# Antibody Fv mutations against a VRR-NUC domain-containing protein

Target, a VRR-NUC domain-containing protein (residues given without a prefix): MREREIEQKLKKETEKQRGMCFKFLSSVSGVPDRILLLPGGLVIFVELKKEGEKPRKLQEVQMRKIRELGFRVRVVDSEQGIQELMREIEDWKS

Starting Fv (heavy chain H: and light chain L:, each numbered sequentially): VH: QVQLQQSDAELVKPGASVKISCKASGYTITSSEMHWVKQKPEQGLEWIGYIILSSGETKYNEKFKGKATLTADKSSSTAYMQLNSLTSEDSAVYFCKMELARYWGQGTTLTVSS VL: DIVMTQSQKFMSTSLGNRVSVTCKASQNIGNNLAWFQQKPGQSPKTLIYSASRRHSGVPDRFTGSGSGTDFTLTINNVQSEDLAEYFCQQAILGTITFGGGTKLEIK

All structures and binding outcomes here were predicted by computation rather than measured.

## H:p.Ser31Tyr

The candidate carrying H:p.Ser31Tyr underperformed the starting Fv in predicted binding. In CDR-H1, the serine had rested against target Arg74 and Val75 and hydrogen-bonded to the Val75 backbone, while its own backbone bonded to Arg67. The tyrosine could not be placed reliably, so a poor fit for the larger ring was only an inference. The starting Fv remained the working design.

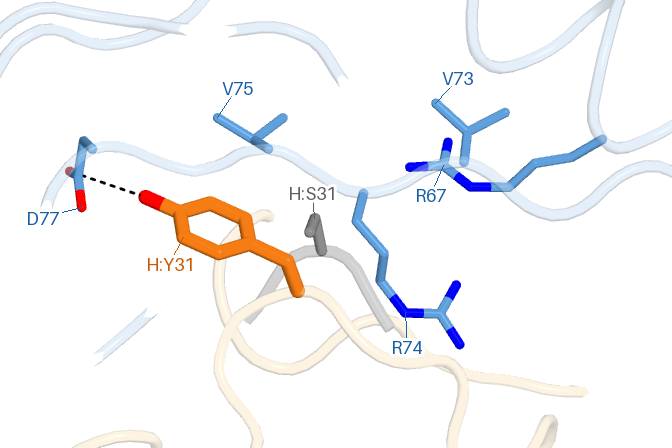
H:p.Ser31Tyr beside Arg67, Arg74 and Val75, with the old side chain in gray, the new one in orange and target residues in blue. Throughout, dashed lines are the polar contacts of just the one model drawn; only those that persist from model to model count as bonds in the text.

## H:p.Glu99Asn

H:p.Glu99Asn was flagged for a possible loss of predicted affinity. The CDR-H3 glutamate had formed a salt bridge with target Arg72, which a neutral asparagine cannot do. That was a plausible cause, although the new geometry was uncertain. The glutamate stayed.

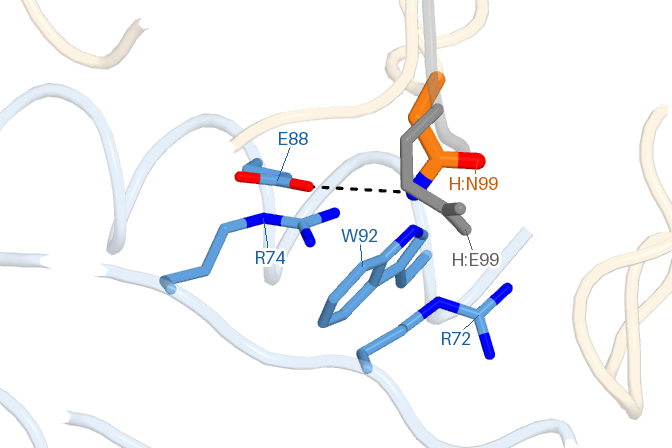
H:p.Glu99Asn with target Arg72, Arg74, Glu88 and Trp92.

## H:p.Arg102His

With H:p.Arg102His, the Fv was predicted to bind about as before. The CDR-H3 arginine had leaned on target Asp91, whereas histidine made no lasting contact. The arginine's contact therefore seemed to contribute little, and the working design was unchanged.

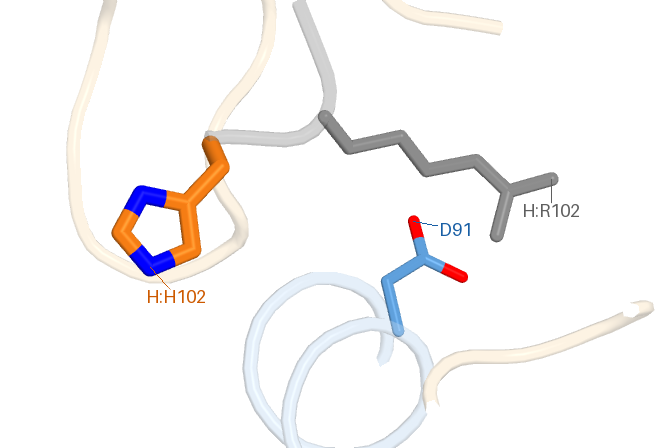
H:p.Arg102His with target Asp91.

## H:p.Ser32Tyr + L:p.Ser50Ile

The candidate carrying H:p.Ser32Tyr + L:p.Ser50Ile roughly matched the working design in modelled binding. In CDR-H1, tyrosine replaced the serine's hydrogen bond to target Arg74 with packing. In CDR-L2, isoleucine settled against Gly40 and Trp92, which the serine had only grazed, while L:Tyr49 lost its packing against Ser94. These changes may have cancelled out or each mattered little. Neither mutation was kept.

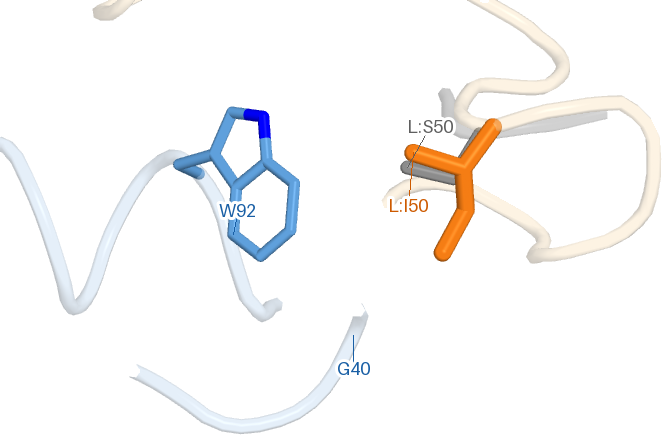
L:p.Ser50Ile with target Gly40 and Trp92.

## H:p.Tyr27Asp + H:p.Ser32Phe

H:p.Tyr27Asp + H:p.Ser32Phe was flagged for a large loss of predicted affinity. In CDR-H1, H:Tyr27 had lain against target Glu84 and Glu88, hydrogen-bonding to the latter, and H:Ser32 had bonded to Arg74. Neither replacement could be positioned with confidence. The glutamates may have repelled the aspartate, but its effect could not be separated from the phenylalanine's. Both were dropped.

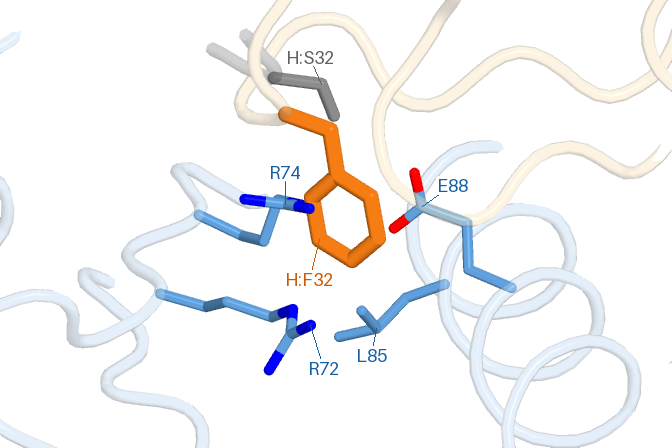
H:p.Ser32Phe, laid onto the earlier design's pose, with target Arg72, Arg74, Leu85 and Glu88.

## H:p.Ile29Val + H:p.Arg102Pro

With H:p.Ile29Val + H:p.Arg102Pro, the Fv was predicted to bind far more readily. The CDR-H1 isoleucine had touched target Gly81, Glu84 and Leu85, with a backbone hydrogen bond to Glu84. The smaller valine sat against Glu84 and Glu88 on the target helix. In CDR-H3, proline preserved the packing against Asp91.

Elsewhere, H:Glu57 gained packing against Arg67, H:Tyr103 against Asp91 and L:Arg53 against Gly40. H:Tyr27 lost its hydrogen bond to Glu88, and H:Thr28 lost its bonds to Glu84. A smaller side chain and a stiffer loop may have let the Fv seat better, though neither mutation could be credited alone. This candidate became the working design.

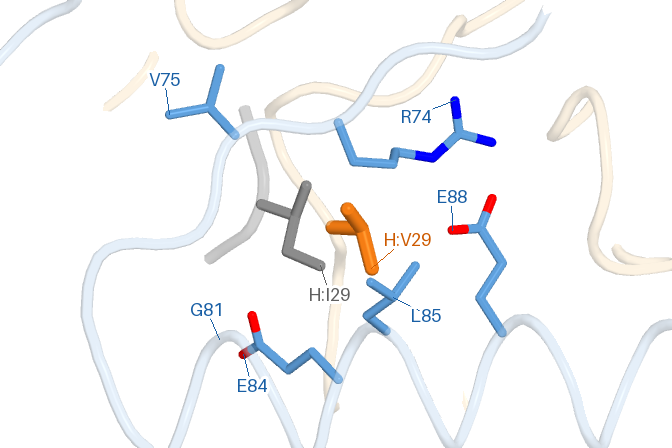
H:p.Ile29Val with target Gly81, Glu84, Leu85 and Glu88.

## H:p.Tyr27Asn + H:p.Tyr50Trp

The candidate carrying H:p.Tyr27Asn + H:p.Tyr50Trp fell far short of the working design in predicted binding. H:Tyr27 had spanned target Glu84 and Arg87, but asparagine reached only Glu84. In CDR-H2, tryptophan pressed against Arg67, which H:Tyr50 had scarcely met. H:Glu57 lost its own packing there, and H:Ser32 gained hydrogen bonds to Arg74 and Glu88.

Both pairs that removed H:Tyr27 had fared badly, suggesting that the ring mattered without isolating its effect. The mutations were discarded.

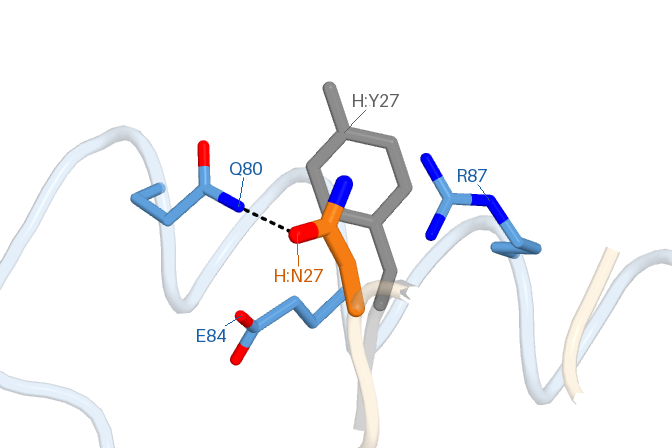
H:p.Tyr27Asn with target Gln80, Glu84 and Arg87.

## L:p.Arg53Lys

L:p.Arg53Lys registered as making little difference to predicted affinity. The CDR-L2 arginine had rested on target Gly40, which lysine only brushed. Packing of H:Glu57 against Arg67 and L:His55 against Ser94 also disappeared, apparently at little cost. The arginine was retained.

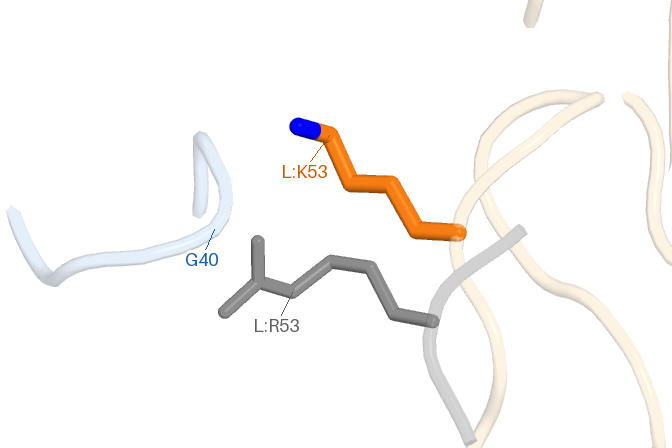
L:p.Arg53Lys with target Gly40.

## H:p.Ser32Lys + H:p.Glu99Asp

With H:p.Ser32Lys + H:p.Glu99Asp, the Fv was expected to bind far less readily. Lysine kept the serine's contact with target Arg74 and added a salt bridge to Glu88. H:Glu99, despite lying near the like-charged Glu88, had formed salt bridges with Arg72 and Arg74. Aspartate, one methylene shorter, hardly reached Arg72.

H:Thr28 regained its bonds to Glu84, H:Val29 shifted from Glu88 to Gly81, and H:Glu57 and H:Tyr103 lost packing. The broken arginine bridges suggested that negative charge needed sufficient reach, although the lysine may also have contributed. Neither mutation was carried forward.

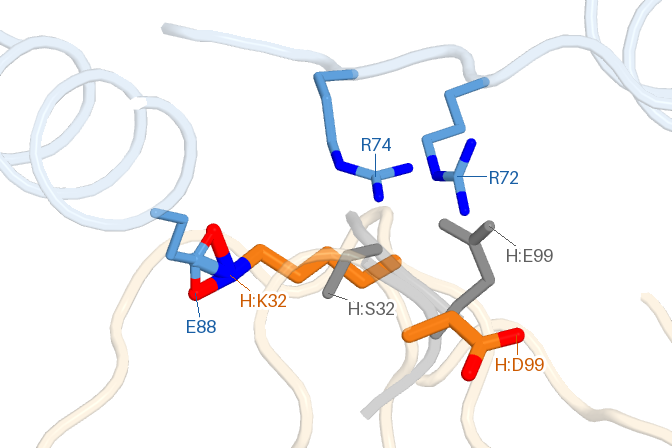
H:p.Ser32Lys + H:p.Glu99Asp with target Arg72, Arg74 and Glu88.

## L:p.His55Arg

The candidate carrying L:p.His55Arg outperformed the working design in computed binding. The CDR-L2 histidine had hydrogen-bonded to the backbones of target Asp91 and Ser94 and packed against Ser94. Arginine kept these contacts and added a bond to the Trp92 backbone, while H:Val29 gained contact with Arg74.

The end of a helix exposes backbone carbonyls, which probably suited arginine's positive charge and multiple hydrogen-bond donors. The mutation joined the working design.

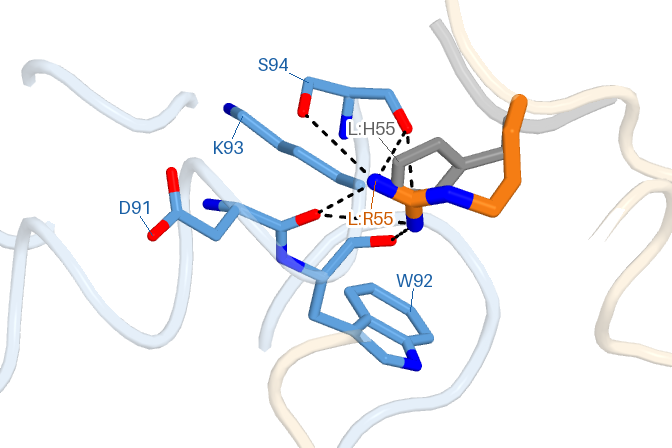
L:p.His55Arg with target Asp91, Trp92, Lys93 and Ser94.

## H:p.Glu99Gln

H:p.Glu99Gln was flagged for a steep drop in predicted affinity. The salt bridges with target Arg72 and Arg74 gave way to a faint contact with Arg72. H:Val29 lost packing against Arg74 and H:Pro102 against Asp91, and a new salt bridge from H:Glu33 to Arg67 did not compensate.

Glutamine has glutamate's length without its charge. Together with the asparagine and aspartate candidates, this suggested that the position needed both. The glutamate stayed.

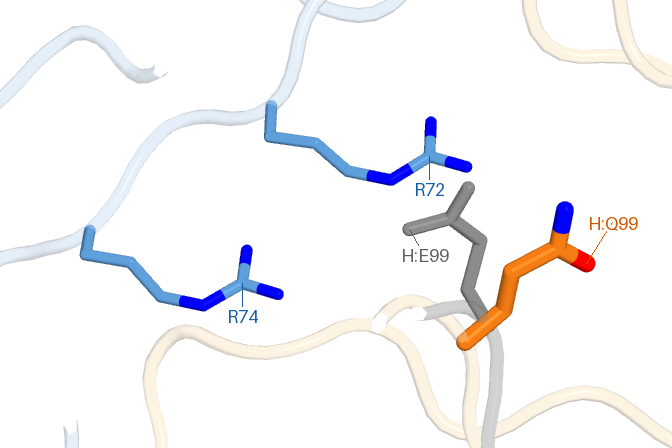
H:p.Glu99Gln with target Arg72 and Arg74.

## L:p.Ser56Gln

With L:p.Ser56Gln, the Fv was modelled to bind much as before. The CDR-L2 serine had touched target Ser94, and their backbones had shared a hydrogen bond. Glutamine kept only the packing, so the bond appeared dispensable. The mutation was not adopted.

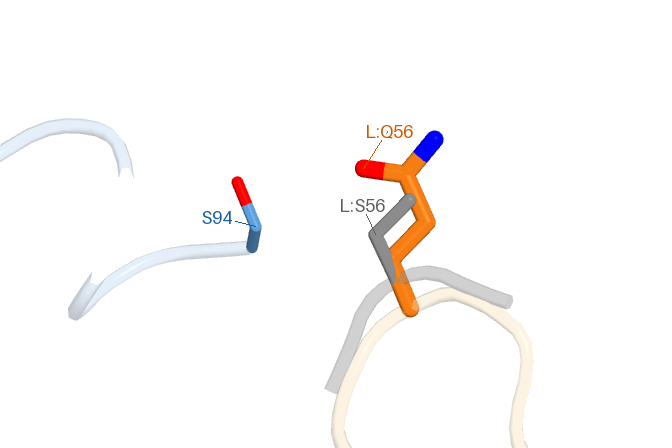
L:p.Ser56Gln with target Ser94.

## L:p.Ser56Gly

The candidate carrying L:p.Ser56Gly was about level with the working design in predicted binding. Glycine kept the backbone bond to target Ser94 and gave up the packing, the reverse of glutamine. Neither contact seemed essential alone, and the serine remained.

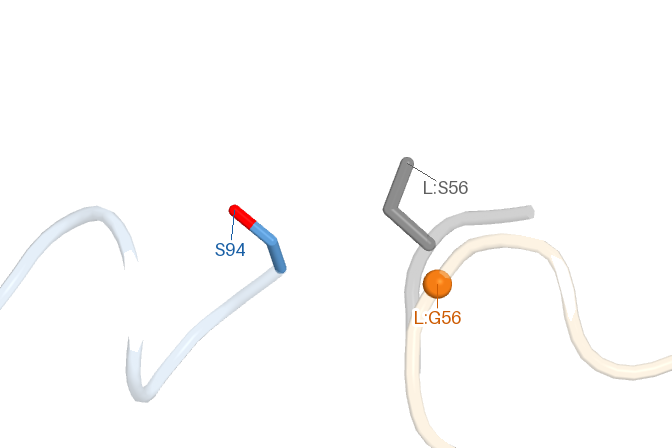
L:p.Ser56Gly with target Ser94.

## H:p.Thr28Ile + H:p.Ser31Leu

H:p.Thr28Ile + H:p.Ser31Leu was flagged for a large loss of computed affinity. H:Thr28 had only skimmed target Glu84, and isoleucine likewise skimmed Gln80 and Glu84. Leucine abandoned the serine's contacts with Arg67, Arg74 and Val75 and lay against Gly81 and Glu84, bonding to the latter through its backbone.

H:Val29 and H:Ser32 lost packing, H:Ser32 gained a hydrogen bond to Glu88, and H:Glu99 came close to that residue's like charge. Given the earlier tyrosine result, bulk in place of H:Ser31 may have displaced the loop, although the pair did not isolate it. Both mutations were dropped.

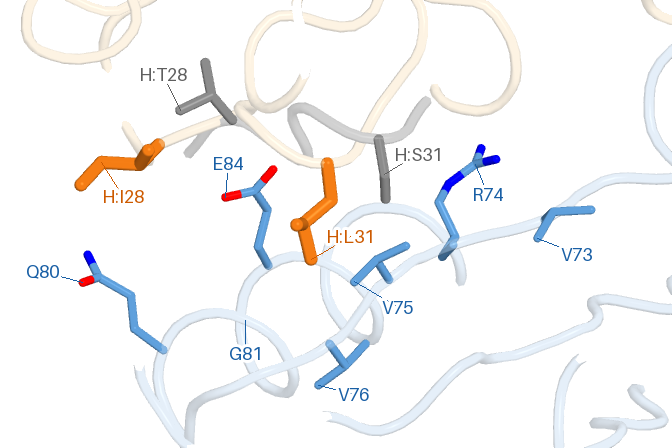
H:p.Thr28Ile + H:p.Ser31Leu with target Arg74, Val75, Gln80, Gly81 and Glu84.

## L:p.Arg55Asp

With L:p.Arg55Asp, the Fv was predicted to bind much less readily. The arginine's bonds to the backbones of target Asp91, Trp92 and Ser94 dwindled to glancing contacts. L:Tyr49 also lost its bond to the Lys93 backbone and H:Val29 its contact with Arg74, while H:Ser32 gained a bond to Glu88. A short carboxylate cannot donate hydrogen bonds to carbonyls as histidine and arginine can, which likely explained the loss. The arginine was kept.

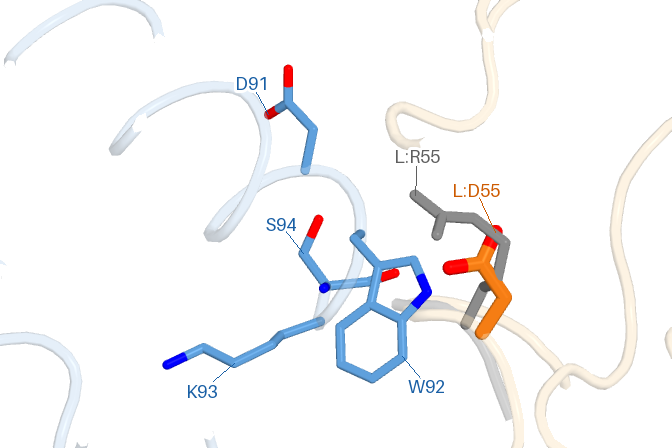
L:p.Arg55Asp with target Asp91, Trp92, Lys93 and Ser94.

## L:p.Tyr49Glu

The candidate carrying L:p.Tyr49Glu surpassed the working design in predicted binding. This framework tyrosine had lain against target Trp92 and Lys93 and bonded to the Lys93 backbone. Glutamate instead hydrogen-bonded to Trp92, presumably at the indole NH.

L:Arg53 now packed against Trp92 and bonded to the Trp92 and Lys93 backbones, while H:Val29 lost contact with Arg74. Replacing the ring may have given that arginine room to reach the helix end. The mutation entered the working design.

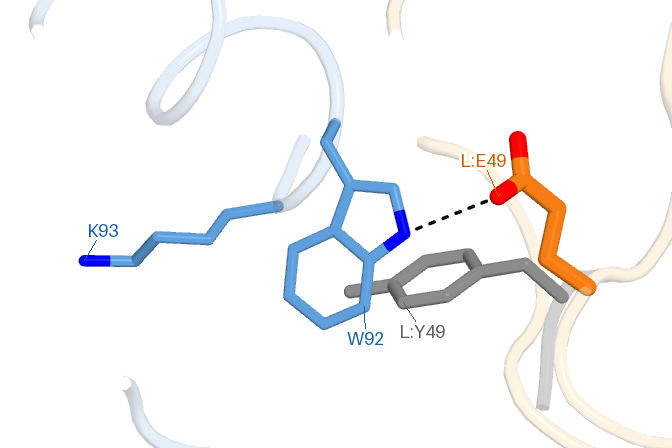
L:p.Tyr49Glu with target Trp92 and Lys93.

## H:p.Tyr103Leu

H:p.Tyr103Leu was flagged for a large fall in predicted affinity. The CDR-H3 tyrosine had both packed against and hydrogen-bonded to target Asp91, whereas leucine held no stable contact, probably for lack of reach and a hydroxyl. H:Ser32 gained bonds to Arg74 and Glu88, but H:Lys74 approached the like charge of target Lys54. The tyrosine was retained.

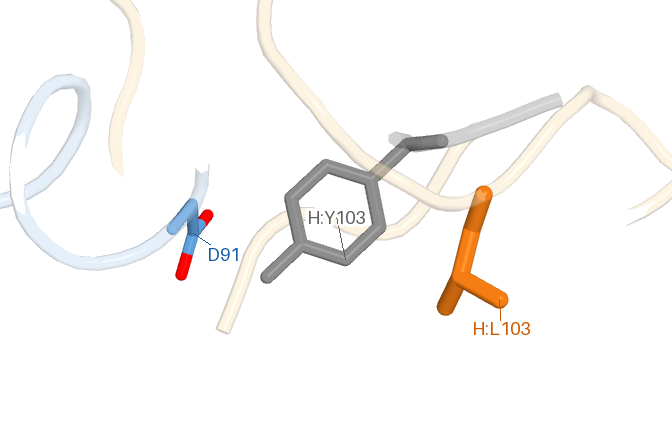
H:p.Tyr103Leu with target Asp91.

## H:p.Ile29Val + H:p.Arg102Pro + L:p.Tyr49Glu + L:p.His55Arg

The best design overall carried these four mutations. It was predicted to bind far better than the starting Fv, with a confidently modelled interface.

Final Fv: VH: QVQLQQSDAELVKPGASVKISCKASGYTVTSSEMHWVKQKPEQGLEWIGYIILSSGETKYNEKFKGKATLTADKSSSTAYMQLNSLTSEDSAVYFCKMELAPYWGQGTTLTVSS VL: DIVMTQSQKFMSTSLGNRVSVTCKASQNIGNNLAWFQQKPGQSPKTLIESASRRRSGVPDRFTGSGSGTDFTLTINNVQSEDLAEYFCQQAILGTITFGGGTKLEIK

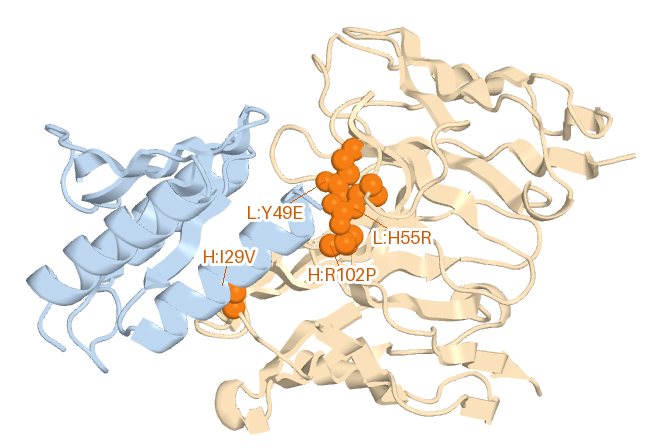
The whole final complex, with the target in pale blue, the Fv in pale orange and side chains that differ from the start as orange spheres.

On the target's strands, the predictions favored a long acidic side chain, H:Glu99, to bridge Arg72 and Arg74, and a small hydroxyl-bearing one, H:Ser31, to meet the Val75 backbone. Along the last helix, they favored H:Tyr103 with its hydroxyl at Asp91. They also supported aromatic H:Tyr27 and the compact H:Val29 with H:Pro102, though only through paired mutations. Hydrophobic H:Leu100 against Leu42 and Trp92, and H:Ile52 and H:Glu57 at Arg67, also lined the interface but were never varied.

At the target's C-terminus, the predictions favored positively charged donors to the backbone, L:Arg55 and L:Arg53, alongside L:Glu49 as an acceptor for Trp92. L:Ser56 tolerated both a larger and a smaller residue. The predictions weighed against neutralizing H:Glu99, replacing L:Arg55 with an acid, enlarging H:Ser31 or trading H:Tyr103 for an aliphatic side chain. Less directly, they argued against shortening H:Glu99 or removing the H:Tyr27 ring.